Q: What is the target, what is the starting antibody, and how do the two sit together? The target is a prephenate dehydratase domain-containing protein from an unclassified member of the Nitrososphaerota, possibly one domain of a longer chain.
Target sequence: MADELGLLRVMEHRQMVFLVLASYGRLEDIRIVYSIQPALDQCKKFFDRHKKISMAATIGGKNIKDTSTAAGHVKNSRVRYTAAICDADAAKIHRVPVVLSPVADKEENFTTFYVYEKRGPGESQGSVAQG
Starting heavy and light variable domains: VH: QVQLQESGAELVRPGASVKLSCKASGYTFTDGQMNWVKQRPGQGLEWIGNINPYNDYKNYNQKFKDKATLTVDKSSNTAYIQLSSPTSEDSAVYYCTRGAGDFAYWGQGTTLTVSA VL: DIQLTQSPALMSASPGEKVTMTCSASSSSGGMYWYQQKPRSSPKPWIYLTSNLYSGVPARFSGSGSGTSYSLTISSMEAEDAATYYCQQQGAEPVTFGGGTKLELK

Predicted starting complex, target first:
């Protein structure tokens, strides 16, 4: 497909995605953890160890759309008893301190990218493929 | 589309144990905690406690720890409150309410009347 | 236990009036939740974490506060706003509610 369009795949990039626990509280202060359901499902060992902590896939009765939304909610509320499970970039963007990293049951989570560039004389560099 | 359907009104004699139910639908039952709230006529709201359906962890208001027993049945997505040795002080509407940090969804309430 | 004191216990307002009710906590609660209750109905979630309105709550409502002092404001009273309002905290166990403010239409 890329070859038919005059595109050459020049590299395959895998980006590791780390789920972190982000909060303004200490681990012992946290009682509620917000995230999307797939991320919560990747952290079962954490919840097994911390039986008082409630999982929350909703905010204000609505499903959480992404992990950045969960981190943003924790940032906006600034309370010590809430936390988010999010990727490290979301915690960084929202400036919510990382309390535990990694938090997922499995250490390796990857997203694959393909980089393409144009073939031909006077070529130009390709752009980043999807995640 | 989250729904919390509570059991029907109960009339009991003093001392007769009673068990009220709250059937949940429209969400992942292990998400959040199920809370129980008491409201006596003309009075405010009192939190009884909650139960984490994921792991059965129970947290009681100390005032109710010898009165109420909270349980869940994950196979039927149902939460229960059992009241031991009811007295007239236990006559109230009992609500189940679900949320994490907030009480975003409420059942319709079950009226319990403990007769003289 | 964190005690929540709502003031006033009873108030009335004419249509169009600004309404403010308060919730005072005996110690810092880390945020406040509000519920509207009408007779023979379960409480309705109204405001979460101090200032966030639940879906369907009219924009004339707002919440504010921090530490031990919180308020609910209606910018312009409407007849449908007549109800009892409860505040609630979850910053410390046990979860506690205020005694309520009953708002009547004048």
């Amino acid at each position: 497909m890329a070859d038919e369009l005059g595109l050459l795949r020049v590299m395959e990039h895998r980006q590791m995605v780390f789920l972190v626990l982000a909060s303004y509280g200490r681990l012992e202060d946290i009682r509620i953890v917000y995230s999307i359901q797939p991320a919560l499902d990747q952290c079962k060992k954490f919840f097994d160890r911390h039986k008082k902590i409630s999982m929350a896939a909703t905010i204000g009765g609505k499903n959480i759309k992404d992990t950045s939304t969960a981190a943003g909610h924790v940032k906006n509320s600034r309370v010590r008893y809430t936390a988010a499970i999010c990727d490290a970039d979301a915690a960084k963007i929202h400036r919510v301190p990382v309390v535990l990293s990694p938090v997922a049951d499995k250490e390796e989570n990857f997203t694959t990218f393909y980089v393409y560039e144009k073939r031909g004389p006077g070529e130009s560099q390709g752009s980043v493929a999807q995640g | 589309q989250v729904q919390l359907q509570e059991s029907g009104a109960e009339l009991v004699r003093p001392g007769a144990s009673v068990k009220l139910s709250c059937k949940a639908s429209g969400y992942t039952f292990t998400d959040g905690q199920m809370n129980w709230v008491k409201q006596r006529p003309g009075q405010g709201l009192e939190w009884i406690g909650n139960i984490n359906p994921y792991n059965d962890y129970k947290n009681y208001n100390q005032k109710f720890k010898d009165k109420a027993t909270l349980t869940v049945d994950k196979s039927s997505n149902t939460a229960y409150i059992q009241l031991s040795s009811p007295t007239s002080e236990d006559s109230a509407v009992y609500y189940c309410t679900r949320g994490a940090g907030d009480f975003a969804y409420w059942g319709q309430g079950t009226t319990l009347t403990v007769s003289a | 236990d964190i005690q929540l004191t709502q003031s006033p216990a009873l108030m009335s307002a004419s249509p169009g009036e600004k309404v403010t009710m308060t919730c005072s906590a005996s110690s810092s609660s880390g945020g406040m939740y509000w519920y509207q209750q009408k007779p023979r109905s379960s409480p309705k979630p109204w405001i979460y974490l101090t200032s966030n309105l639940y879906s369907g709550v009219p924009a004339r409502f707002s919440g504010s506060g921090s530490g031990t002092s919180y308020s609910l404001t209606i910018s312009s009273m409407e007849a449908e706003d007549a109800a009892t309002y409860y505040c609630q905290q979850q910053g410390a166990e046990p979860v506690t509610f205020g005694g309520g403010t009953k708002l009547e239409l004048k």

A: Everything said here about structure or binding comes from a structure prediction model, and none of it has been tested in a laboratory. Residues are numbered sequentially along each chain as shown, not by an antibody numbering scheme.

In the starting model both chains touch the target. The heavy chain covers the stretch from Lys51 to Ala56 and a nearby helix. Its Tyr54 hydrogen-bonds to target Asp48 and rests on target Met55, its Tyr57 lies over target Lys51 and Lys52, its Gln33 touches target Ser54, and its Ala100 meets target Ala56. Heavy Tyr105 reaches the target's glycine loop, bonding to the backbone of Gly61. On the light chain, Tyr48 and Tyr54 cover target Gly60, Leu49 sits near target His73 and Ser77, and the backbone of Gln90 hydrogen-bonds to target Arg31.

Q: Step one makes Q90V in CDR-L3 of the light chain, replacing a polar amide with a small branched hydrocarbon. What happens?

A: Predicted affinity stays level, so the parent sequence remains the starting design. The hydrogen bond to target Arg31 survives, and Val90 also touches target Tyr81. The likely reason for the tie is that this bond comes from the binder's backbone, which the new side chain leaves in place. Elsewhere, heavy Tyr105 loses its contact with target Gly61.

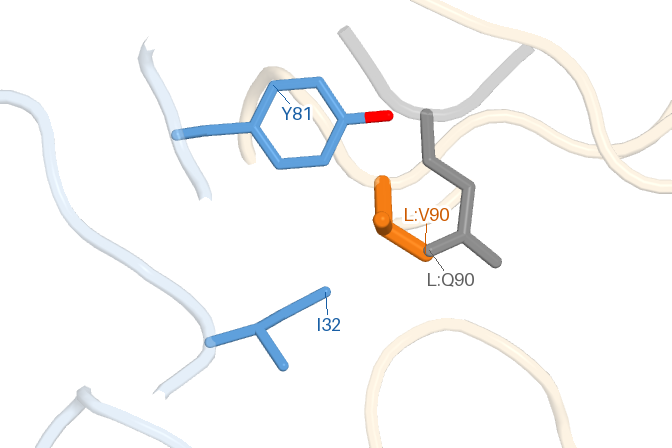
Close-up of light Q90V, with the old side chain gray, the new one orange, and target residues Ile32 and Tyr81 blue. The close-ups each come from a single predicted structure, whose polar contacts are dashed; the text counts only contacts that most of the models share.

Q: Step two makes Y57F in CDR-H2 of the heavy chain, which removes only the hydroxyl. How does it fare?

A: The calculation favors neither version, and the parent sequence is kept. Tyr57 lies against target Lys51 and Lys52, and Phe57 does the same. The ring probably provides the useful contact, since the hydroxyl has no hydrogen bond to lose here.

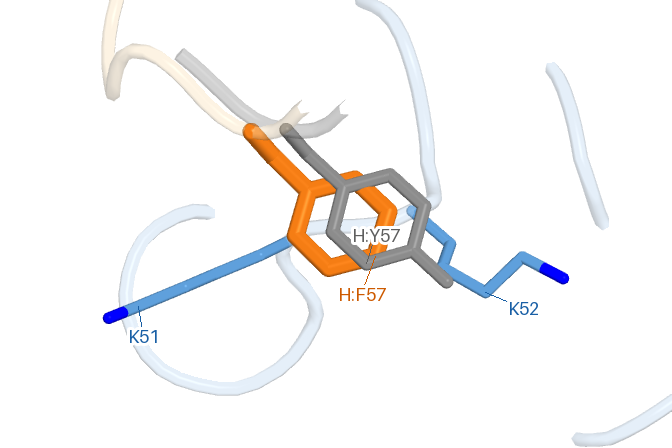
Close-up of heavy Y57F, with target residues Lys51 and Lys52.

Q: Step three combines two heavy-chain changes in CDR-H2, Y54F/Y57F. Does losing both hydroxyls matter?

A: The pair is computed to be neutral, and the parent sequence stands. Tyr54 gives up its hydrogen bond to target Asp48, but Phe54 still touches Met55 and now also Lys44, Phe47 and Asp48. Phe57 keeps to target Lys51 and Lys52. Wider contact by the ring at 54 may offset the lost bond. Heavy Tyr105 again loses touch with target Gly61.

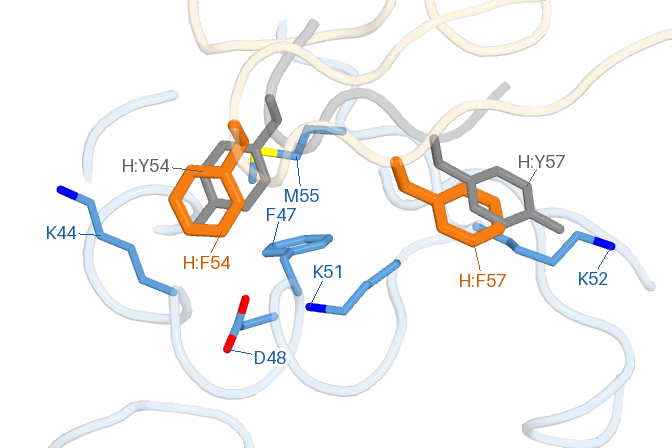
Close-up of heavy Y54F/Y57F, with target residues Lys44, Phe47, Asp48, Lys51, Lys52 and Met55.

Q: Step four changes both chains: A100V in CDR-H3 of the heavy chain and E93L in CDR-L3 of the light chain. What is the result?

A: No real difference is predicted, so neither change is carried forward. Heavy Ala100 touches only target Ala56, while Val100 also reaches Ile32 and Ser54. Light residue 93 is only marginally in contact with target Arg31, as Glu or as Leu. The extra reach of Val100 brings no visible gain, and the contacts don't say why.

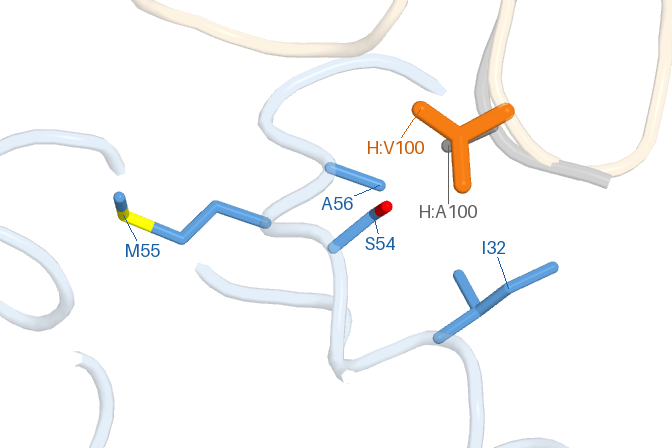
Close-up of heavy A100V, with target residues Ile32, Ser54, Met55 and Ala56.

Q: Step five makes Y48T in the light chain, at a framework position just before CDR-L2. How does the smaller side chain do?

A: It is a poorer predicted binder, and the parent sequence is retained. Tyr48 covers target Ile59 and Gly60, whereas Thr48 scarcely reaches Gly60. Heavy Tyr105 also loses its bond and contact at target Gly61, and heavy Tyr54 leaves Met55. A few light-chain contacts appear in exchange, including a backbone bond from Ser55 to target Gly60. Threonine is probably too small to replace the broad aromatic surface.

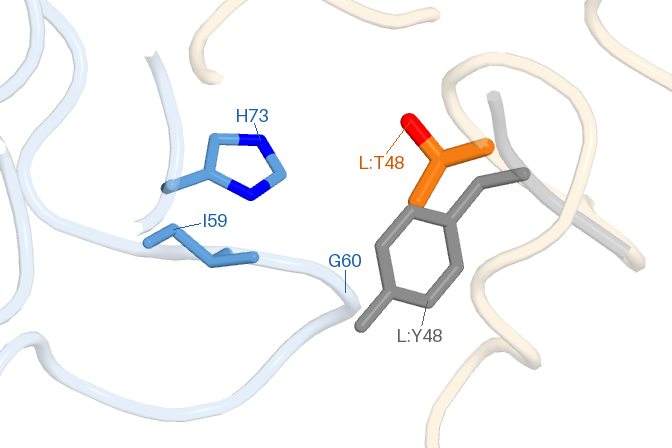
Close-up of light Y48T, with target residues Ile59, Gly60 and His73.

Q: Step six makes G31L in CDR-L1 of the light chain, putting a greasy side chain where there was none. What does the model say?

A: The change is favored by the calculation, and light G31L becomes part of the parent sequence. Gly31 has no lasting contact with the target, while Leu31 touches target Ser77 and Val79. The gain plausibly comes from new hydrophobic contact, especially with the valine. In this model heavy Asp31 also touches target Gln37, though it sits close to the like-charged target Asp41.

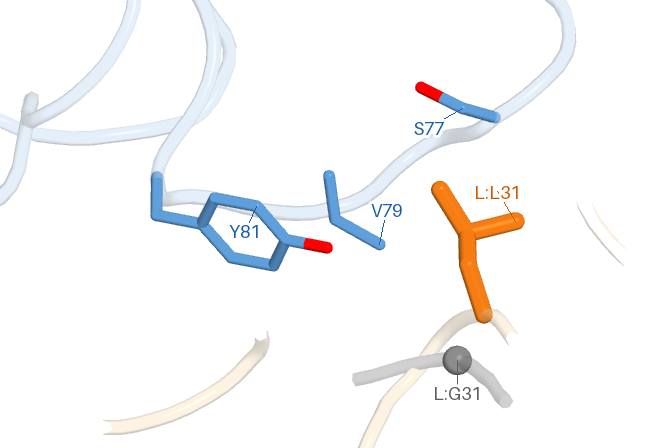
Close-up of light G31L, with target residues Ser77, Val79 and Tyr81.

Q: Step seven, with Leu31 in place, makes E93P in CDR-L3 of the light chain. Does the rigid, uncharged residue alter the outcome?

A: Predicted affinity is essentially unchanged, so Glu93 stays. Pro93 still touches target Arg31 and adds Tyr81, which light Ala92 now meets as well. Against that, light Gln90 loses its backbone bond to Arg31, light Leu31 loses Ser77, and heavy Tyr105 loses Gly61. These gains and losses may simply cancel.

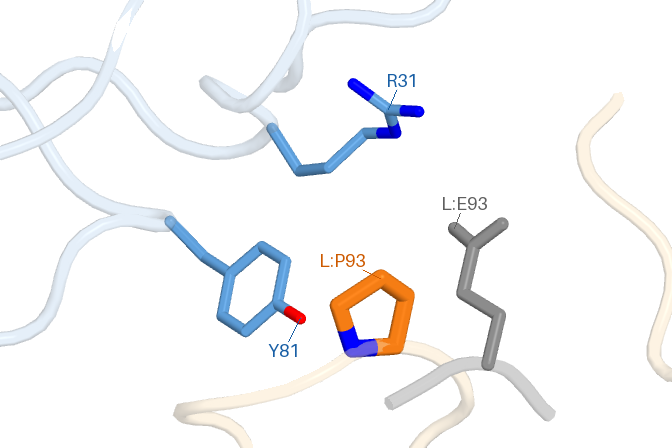
Close-up of light E93P, with target residues Arg31 and Tyr81.

Q: Step eight makes N52F in CDR-H2 of the heavy chain, a large ring in place of a compact polar residue. What follows?

A: It is expected to hurt badly, and the parent sequence is unchanged. Asn52 has only a marginal contact with target Met55, yet with Phe52 the model no longer settles on a reliable arrangement of the two proteins. The ring may be too bulky for this spot, but without a trustworthy model its contacts can't be used to check that.

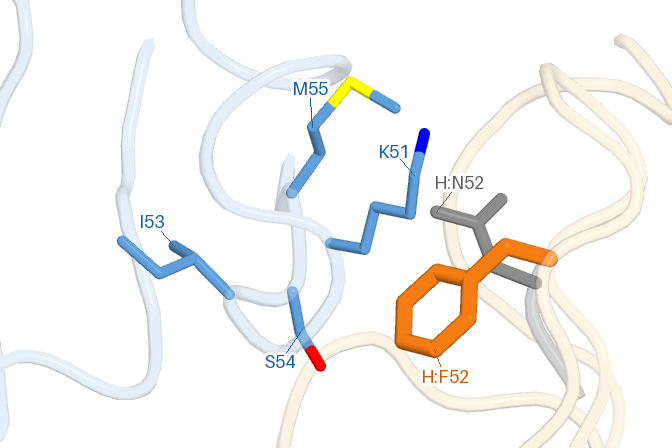
Close-up of heavy N52F, with target residues Lys51, Ile53, Ser54 and Met55.

Q: Step nine makes Y54Q in CDR-L2 of the light chain, trading an aromatic ring for a flexible amide. How does it compare?

A: Predicted affinity decreases, and Tyr54 is kept. Gln54 still touches target Gly60 and even gains a hydrogen bond to its backbone, while heavy Tyr54 loses contact with target Met55. The contacts don't fully explain the drop. One possibility is that the loop values the tyrosine's larger surface more than the added bond.

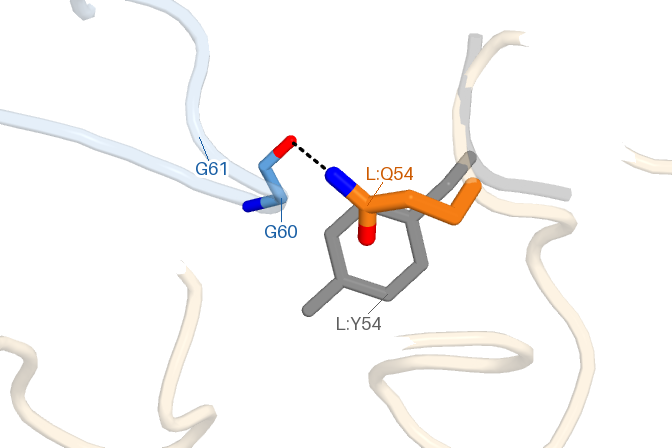
Close-up of light Y54Q, with target residues Gly60 and Gly61.

Q: Step ten makes Q33Y in CDR-H1 of the heavy chain, swapping a polar chain for a larger aromatic one. What is predicted?

A: The change is strongly disfavored by the calculation and is not adopted. Tyr33 stays against target Ser54 and adds hydrogen bonds to the backbone of Lys51 and Ile53. On the light chain, however, Gly91 loses its backbone bond to target Arg31, and Glu93 loses contact with that same arginine. The larger side chain may disturb how the rest of the antibody sits, which would cost more than the new bonds return.

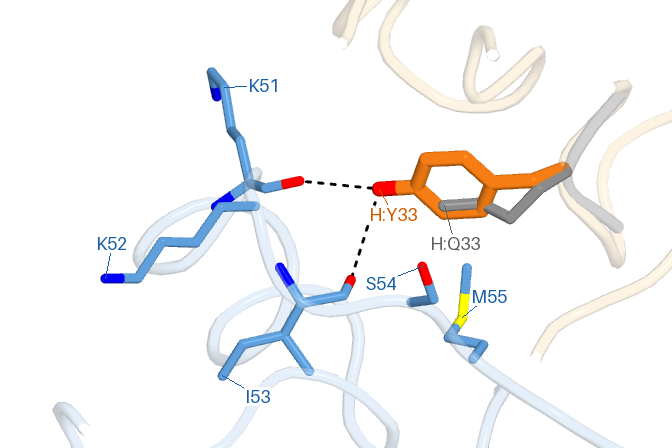
Close-up of heavy Q33Y, with target residues Lys51, Lys52, Ile53, Ser54 and Met55.

Q: Step eleven pairs Y57K in CDR-H2 of the heavy chain with Y54G in CDR-L2 of the light chain. What becomes of the complex?

A: The pair is a much poorer predicted binder, and the parent sequence holds. The antibody takes up a different placement, in which neither new residue has a lasting target contact. Heavy Tyr57 had rested on target Lys51 and Lys52, where a lysine would bring like charge, and light Tyr54 had covered Gly60, where glycine offers no side chain. Either loss could contribute, and the pair can't separate them.

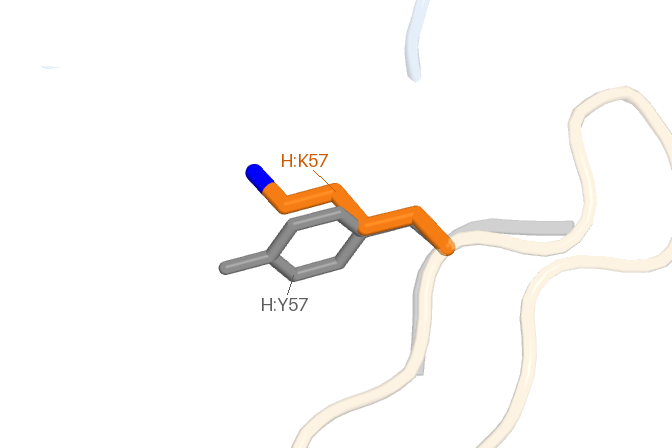
Close-up of heavy Y57K, with the old binder laid onto the new pose and no target residue close enough to be drawn.

Q: Step twelve makes two changes in CDR-H1 of the heavy chain, D31T/Q33T. How do two small threonines do?

A: Together they are computed to be favorable, and both join light G31L in the parent sequence. Thr31 keeps the hydrogen bond to target Gln37 that Asp31 made, and adds contact with Met55 and Ala56. Thr33 only grazes Ser54. Nearby, heavy Gly32 forms a backbone-to-backbone bond with target Met55, and heavy Tyr54 bonds to the backbone of Lys44. Some contacts go, including light Tyr48 with Ile59 and light Glu93 with Arg31. Removing a negative charge close to target Asp41 is a likely benefit, though the share owed to each threonine is unknown.

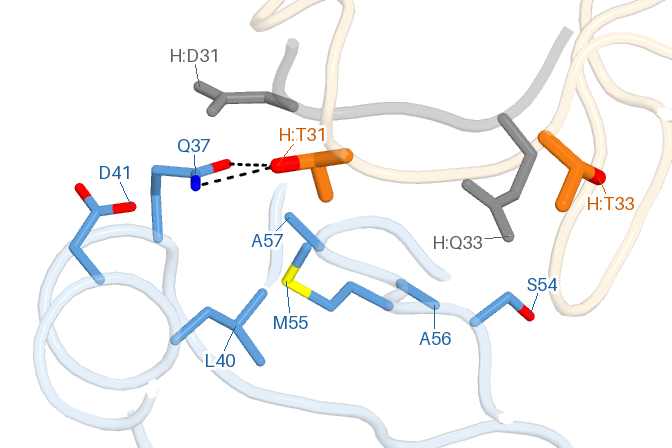
Close-up of heavy D31T/Q33T, with target residues Gln37, Leu40, Asp41, Ser54, Met55, Ala56 and Ala57.

Q: Step thirteen combines Y54D in CDR-H2 of the heavy chain with Y48M at the light-chain framework position. What does the prediction show?

A: The combination is expected to hurt severely, so both tyrosines stay. Heavy Tyr54 bonds to target Asp48 and the Lys44 backbone while touching Phe47, Asp48 and Met55, and light Tyr48 covers Gly60. With both replaced, the model finds no dependable placement. Asp54 would lack the ring and bring negative charge towards target Asp48, a plausible problem, but the blame can't be divided between the two changes.

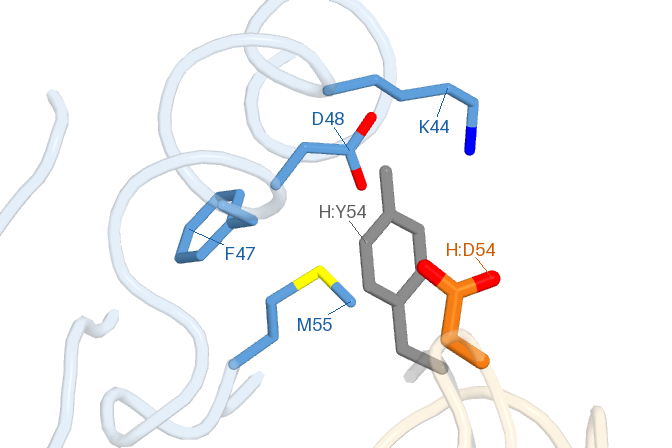
Close-up of heavy Y54D, with target residues Lys44, Phe47, Asp48 and Met55.

Q: Step fourteen pairs T31I in CDR-H1 of the heavy chain with L31Y in CDR-L1 of the light chain. Where does that land?

A: The two versions come out even, and the parent sequence is not replaced. Heavy Ile31 loses the hydrogen bond to target Gln37 but still touches it, along with Met55 and Ala56, and adds Leu40. Light Tyr31 leaves Val79, touches Ser77, and bonds to the backbone of Asn76 and Ser77. Polar and greasy contacts seem to be exchanged at both positions with little net effect.

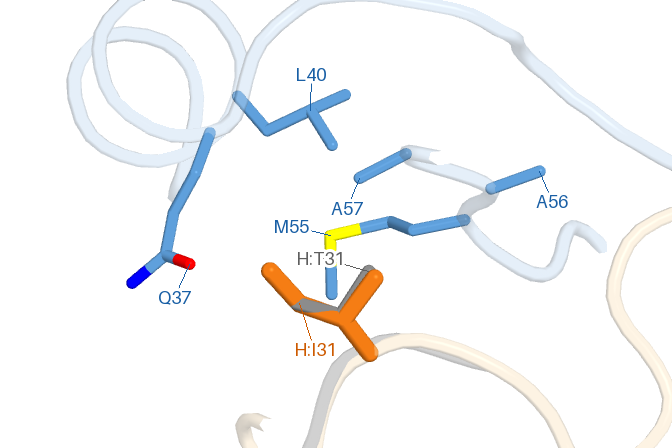
Close-up of heavy T31I, with target residues Gln37, Leu40, Met55, Ala56 and Ala57.

Q: Which design stands as the best, and what does it carry?

A: The best design is the parent sequence from step twelve, with light G31L and heavy D31T/Q33T. It is predicted to bind far better than the starting antibody, and its modelled interface is confident.
Final heavy and light variable domains: VH: QVQLQESGAELVRPGASVKLSCKASGYTFTTGTMNWVKQRPGQGLEWIGNINPYNDYKNYNQKFKDKATLTVDKSSNTAYIQLSSPTSEDSAVYYCTRGAGDFAYWGQGTTLTVSA VL: DIQLTQSPALMSASPGEKVTMTCSASSSSGLMYWYQQKPRSSPKPWIYLTSNLYSGVPARFSGSGSGTSYSLTISSMEAEDAATYYCQQQGAEPVTFGGGTKLELK

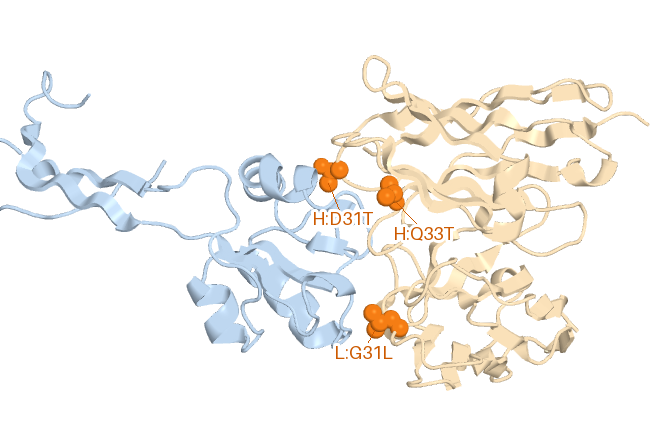
The whole final complex, with the target pale blue, the binder pale orange, and the side chains that differ from the start shown as orange spheres.

Q: What, then, does this target want from a binder?

A: The predictions favor aromatic side chains at several anchor points. At heavy 57, a ring over target Lys51 and Lys52 suffices, with or without its hydroxyl. At heavy 54, Tyr and Phe appear interchangeable beside target Asp48 and Met55, though Phe was tried only together with Y57F. Light Tyr48 and Tyr54 suit the loop at target Gly60: Thr at 48 and Gln at 54 are each predicted to be worse.

Light 31 rewards a side chain that reaches target Ser77 or Val79. Leu is favored over Gly, and Tyr looks comparable, though only when paired with heavy T31I. Heavy 31 appears to suit an uncharged residue near target Gln37 and Asp41, while heavy 33 tolerates a small Thr but not a bulky Tyr. The benefit of D31T/Q33T belongs to the pair.

Light 90 and 93 are more permissive. Val at 90 and Pro at 93 change little, as does Leu at 93 alongside heavy A100V. The final model shows a salt bridge from light Glu93 to target Arg31, but its worth in that design is untested.

The predictions advise against a large ring at heavy 52 or 33. They also give reason for caution about lysine facing the target's lysines at heavy 57 and aspartate near target Asp48 at heavy 54, though each of those was tried only alongside a second change. An added hydrogen bond is no guarantee either: light Y54Q and heavy Q33Y both gain bonds and are still predicted to bind less well.